Substitutions in a minibinder against an ABM domain-containing protein

The target is an ABM domain-containing protein from Planctomycetota.

Target sequence: MSVLSVFHIEVHPEQEKAFVADVLATFPIAQKQKGLKGAKAYVPVGEKYKYLLITEWESEKDIKNWMENPDHKKVIAKAGKYVKDHCIKRYSPK

Starting binder sequence: SDDELEVETSPADVRRMLEALRAFGVELDSVRRQLRRARGPRMTLRLSRSIIAAILAVWFAENGFLQ

Modelled complex:
Amino acid sequence: MSVLSVFHIEVHPEQEKAFVADVLATFPIAQKQKGLKGAKAYVPVGEKYKYLLITEWESEKDIKNWMENPDHKKVIAKAGKYVKDHCIKRYSPK
Amino acid sequence: SDDELEVETSPADVRRMLEALRAFGVELDSVRRQLRRARGPRMTLRLSRSIIAAILAVWFAENGFLQ
């Protein structure tokens, strides 16, 4: 029943510093996400401005609620001016 | 080194970010050391790409509960 969300982003090189600054300024007070089991992040070997973000969730419903939350969509939309490209896919362990 | 990004921020913002990452079991010793050395209401934070990735992962995960 657990689901992985695999999220690739590419950031505009000229916007990366501003993006990270905005991210630091907009962290919420720490709270657990319903159904979130963990998060890991990677960078491509030999490439810049690209990030691989992996989250694991207890159920597809939990990740779907997270992805479809209007407030989450607003935050992601605000990040859009910094992000050149993105892709997200969901994976089941079986 | 040239692989690091320098970002202007505040000790308060860095502290809040570190608390969020700690809730996910992520410790960023180099960032904590920089925070400890900071003086005043502003600081320059130096971040590797892998540290940026970890920050982004938690930031995206946390923002699903913003209202």

Every structure and effect described here is a computed prediction, not a measurement.

1. The binder substitutions V58->I and E62->L are together predicted to be neutral. In helix 3, I58 keeps the valine's contact with target F27 and also reaches target A39. In the following loop, L62 still lies against target P28 but gives up the glutamate's hydrogen bond to the backbone of target Q31. Added nonpolar contact may offset the lost bond. The starting design remains the parent, the best design so far.

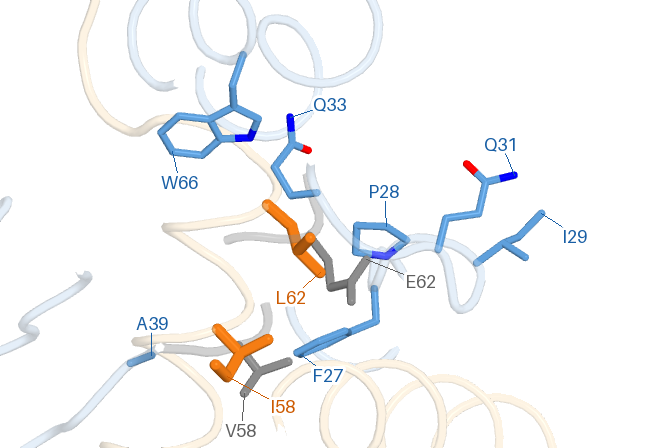
V58->I and E62->L near target F27, P28, Q31 and A39, with old side chains gray, new ones orange and target residues blue. Throughout, dashed lines are the polar contacts of just the one model drawn; the description keeps to bonds found in a majority of the models.

2. With D3->L and I55->V, predicted binding is much weaker. Binder D3, near the N-terminus, has no steady target contact, whereas leucine meets target K17 and V20. In helix 3, V55 keeps target F27 and adds target L24. Strand 1 contacts also change, with binder V7 losing target V20 and binder T9 losing target L24. This rearrangement may be the cost, but either substitution could cause it. Both are dropped.

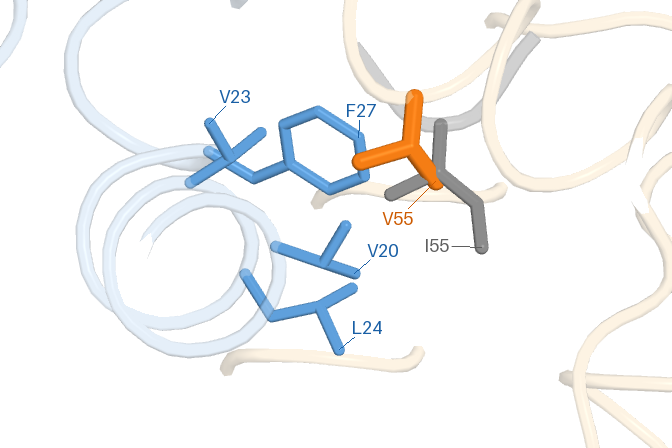
I55->V beside target V20, V23, L24 and F27.

3. A20->D and F24->Y, both in helix 1, are predicted to be tolerated, with no gain. Binder D20 stays against target F27 and hydrogen-bonds to the backbone of target A30, while binder Y24 keeps target L36 and bonds to the backbone of target Q31. Polar groups must shed water to form such bonds, which may cancel the benefit. The parent is unchanged.

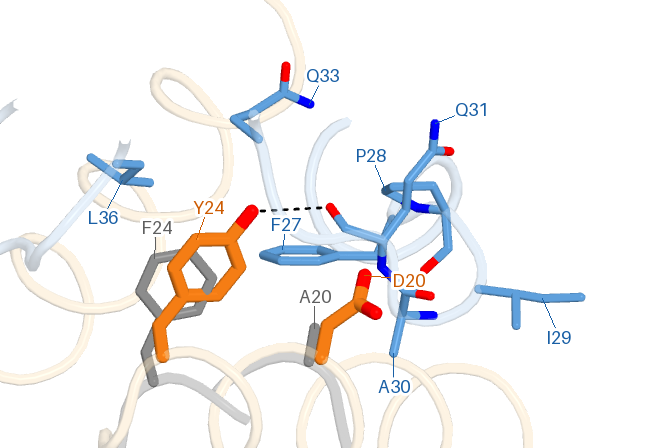
A20->D and F24->Y with target F27, A30, Q31 and L36.

4. The single substitution A57->L is predicted to stabilize the complex. Alanine at this helix 3 position only grazes target A39, K40, A41 and L53, all on strands, whereas leucine rests against each of them. Its longer nonpolar side chain probably fills space left open between the binder helix and the target sheet. This design becomes the parent.

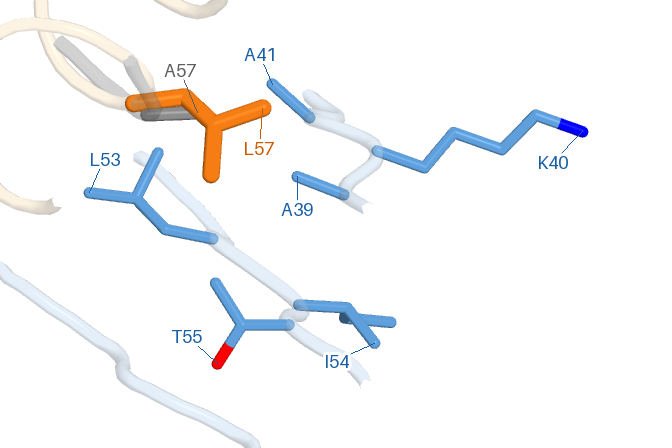
A57->L facing target A39, K40, A41 and L53.

5. Combining A20->M with W59->V is predicted to be deleterious. Binder M20 extends along the target loop to P28 and I29. In helix 3, binder W59 touches target V23, F27, V75 and A79 and hydrogen-bonds to target T26; valine retains only V23. Removing a broad ring from these nonpolar neighbors is the likelier cause, although the trial does not separate the substitutions. Neither is kept.

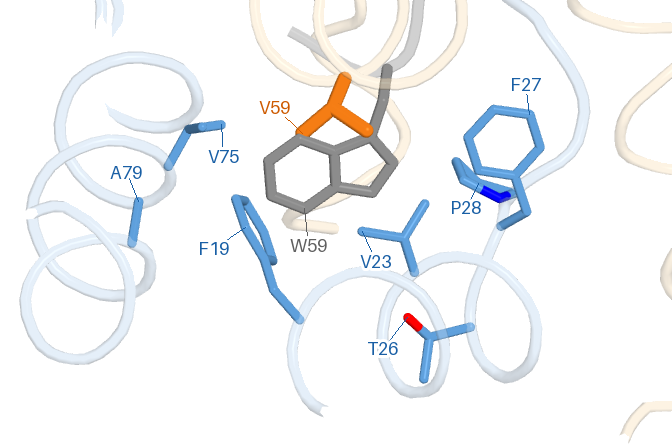
W59->V among target V23, T26, F27, V75 and A79.

6. A53->F, in helix 3, is predicted to destabilize the complex severely. The alanine sits against target Y51, and phenylalanine keeps that contact while adding target V43. The contacts alone do not explain so large a penalty. Perhaps the helix approaches the target sheet too closely here to admit a ring without strain. The parent retains alanine.

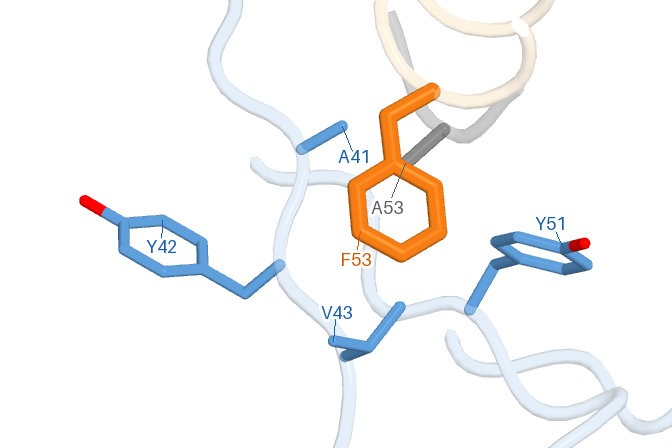
A53->F next to target A41, V43 and Y51.

7. A design carrying G64->Y ranks about level with the parent. In the binder's C-terminal loop, the glycine backbone hydrogen-bonds to target H72. With tyrosine, the backbone bonds to target W66 instead, and the residue lies against target W66 and I76. Binder A61 meanwhile loses its own bond to that tryptophan, so the exchange may be roughly even. Glycine stays.

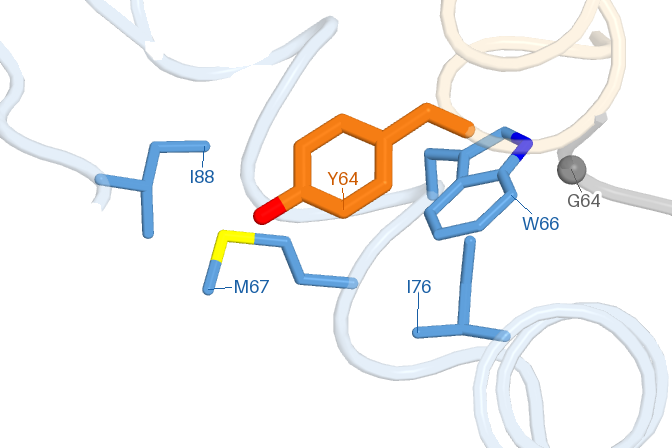
G64->Y near target W66 and I76, with the old binder laid onto the new pose.

8. N63->D and F65->M leave predicted binding essentially unchanged. Binder N63 contacts target P28 and V75, whereas aspartate only brushes the target. Neither phenylalanine nor methionine at binder position 65 has a steady partner. These loop side chains appear to contribute little in this setting, and the substitutions are not carried forward.

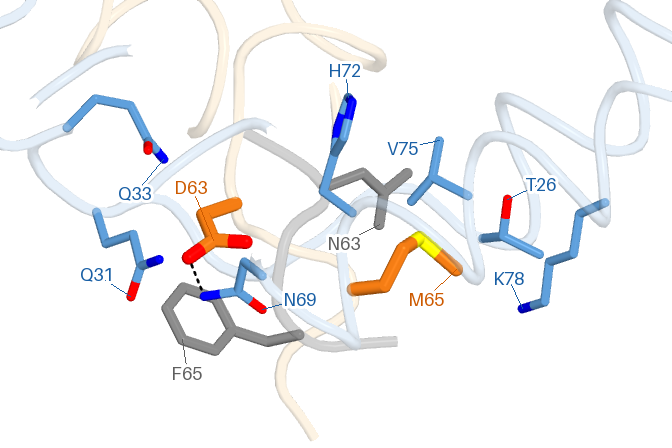
N63->D and F65->M near target Q33, H72 and V75.

9. Together, T9->L and I55->W are predicted to be highly damaging. In strand 1, binder position 9 trades target L24 for A21. Binder W55 leaves the isoleucine's partner, target F27, for target V20, L24 and A25, and bonds to the L24 backbone. Binder R16 loses its hydrogen bonds to the backbone of target L24 and F27. The bulky ring may displace helix 1, though its effect is not isolated. The parent stands.

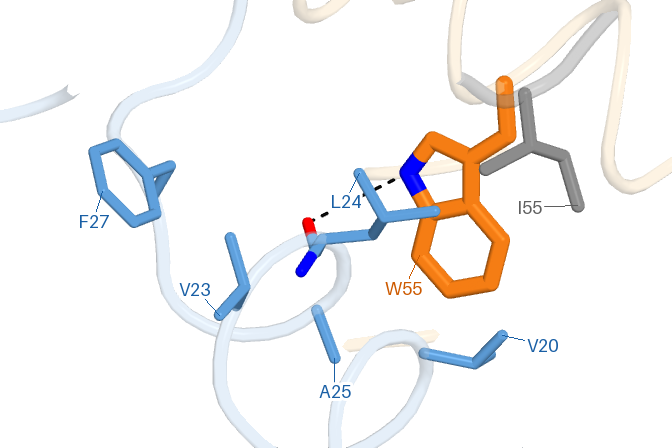
I55->W beside target V20, L24, A25 and F27.

10. The pair A61->N and E62->A is predicted to be beneficial. At the end of helix 3, binder A61 bonds to target W66 through its backbone, and asparagine, which brings an amide side chain, also hydrogen-bonds there. Binder A62 gives up the bond to target Q31 and rests on target P28 and A30, while binder F24 gains target A30, Q31 and K32. A closer fit around this target loop may explain the gain, but neither substitution can claim it alone. Both enter the parent.

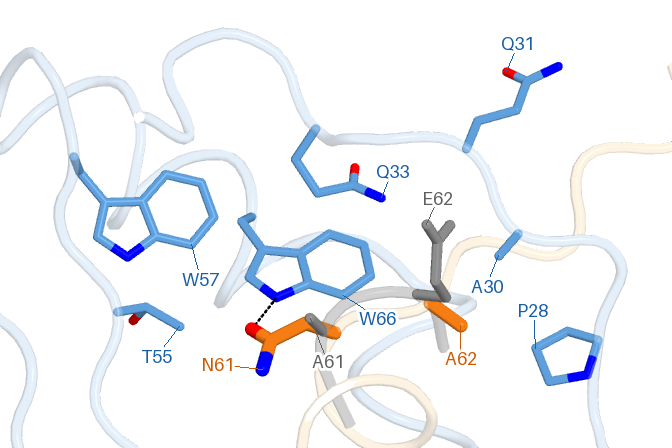
A61->N and E62->A with target P28, A30, Q31 and W66.

11. L45->N, in binder strand 2, ranks far worse than the new parent. The leucine only skims target L24, and asparagine has no steady target contact. Larger changes appear in helix 1, where binder R16, A20 and L21 lose contacts with target L24, A30 and F27, respectively. Leucine plausibly supports the binder's own core, where a polar amide would fit poorly. It is retained.

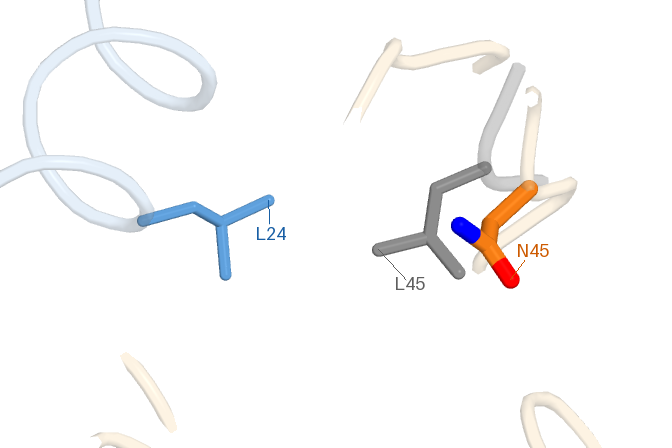
L45->N near target L24.

12. Predicted binding is weaker with L57->A and W59->Y. Returning to alanine removes the close packing on target A39, K40, A41 and L53. Binder Y59 keeps target V23, F27 and V75 but loses F19 and A79, and its hydrogen bond goes to target K78 instead of T26. Trial 4 suggests that losing the leucine accounts for at least part of the decline; the tyrosine's share is unknown. Both are discarded.

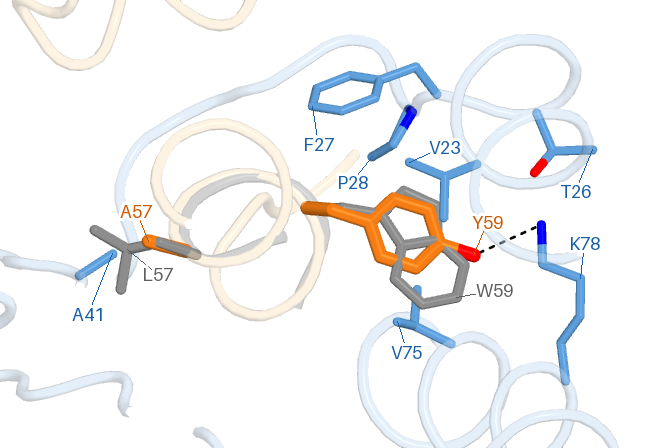
L57->A and W59->Y with target T26, F27, A41, V75 and K78.

13. L56->E with N61->I is predicted to be strongly deleterious. In helix 3, binder L56 lies among target F19, V23 and Y51. Glutamate loses V23 and puts a charge against a largely nonpolar surface, probably at a high desolvation cost. Binder I61 reaches target Q33, L36 and T55 but forfeits the hydrogen bond to target W66. Both changes may contribute, and the parent is kept.

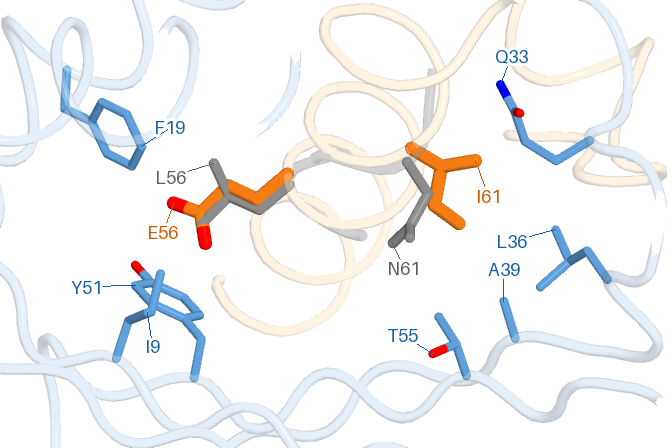
L56->E and N61->I among target F19, Q33, L36, Y51 and T55.

14. N61->A and A62->K are jointly predicted to destabilize the complex. Binder A61 again bonds to target W66 through its backbone, and binder K62 bonds to the backbone of target Q31, as the original glutamate does. Binder F24 loses target A30, Q31 and K32. This near reversal of trial 10 suggests that asparagine followed by a small residue lets F24 settle on the target loop. Neither substitution is adopted.

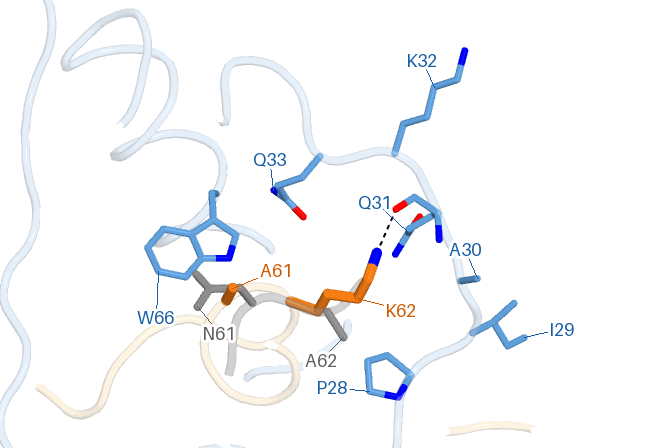
N61->A and A62->K near target P28, A30, Q31 and W66.

15. D13->S and W59->F are predicted to be neutral as a pair. In helix 1, serine retains little of the aspartate's contact with target L24. Binder F59 loses the hydrogen bond to target T26 and the contacts with target F19 and A79, yet still covers target V23, F27, V75 and K78. Aromatic packing may therefore matter more here than the bond. The parent keeps D13 and W59.

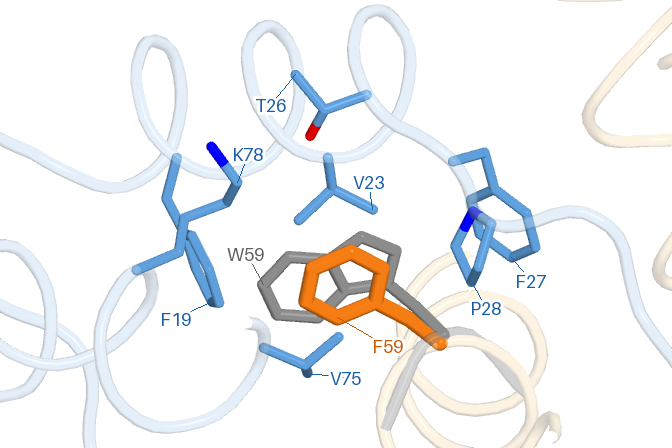
W59->F among target V23, T26, F27, V75 and K78.

16. With L5->N and L57->W, the design ranks much worse. In strand 1, binder L5 lies along target E16, K17 and V20, and asparagine replaces that packing with a hydrogen bond to E16. Binder W57 still meets target A39, A41 and L53 but loses K40, while binder F24 and A62 lose target A30. Lost nonpolar contact, crowding by the ring, or both could be responsible. The pair is dropped.

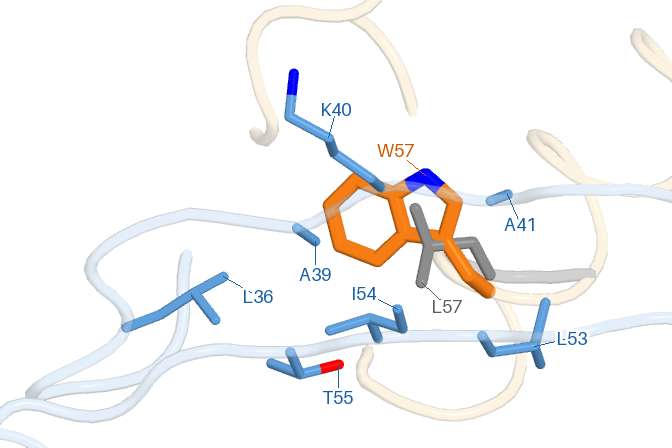
L57->W facing target A39, K40, A41 and L53.

The best design is the one from trial 10, carrying A57->L, A61->N and E62->A. It ranks far better than the starting binder, and its interface is predicted with confidence.

Final binder sequence: SDDELEVETSPADVRRMLEALRAFGVELDSVRRQLRRARGPRMTLRLSRSIIAAILLVWFNANGFLQ

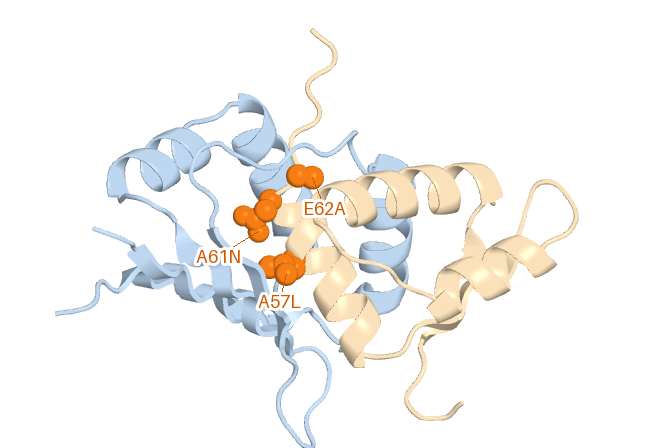
The final complex, with the target pale blue, the binder pale orange and the side chains that differ from the start as orange spheres.

The predictions favor a binder whose helix 3 presents a nonpolar face of well-matched side chains. Leucine suits position 56, against target F19, V23 and Y51, and position 57, against the target sheet. Position 59 appears to prefer an aromatic ring, tryptophan or phenylalanine, between target V23, F27 and V75. Binder F60, never varied, lies among target F7, I9, F19 and I76. At the helix end, binder N61 with a small A62 is the favored pair, while helix 1 holds the target loop through the hydrogen bonds of R16 and the packing of F24.

The predictions disfavor phenylalanine in place of binder A53 and asparagine in place of binder L45. Paired substitutions also suggest, less firmly, avoiding a charge at binder position 56, tryptophan at 57, a polar residue at 5 and any change in the size of I55. Extra hydrogen bonds from binder positions 20 and 24, and the changes tried at 63 to 65, bring no predicted gain.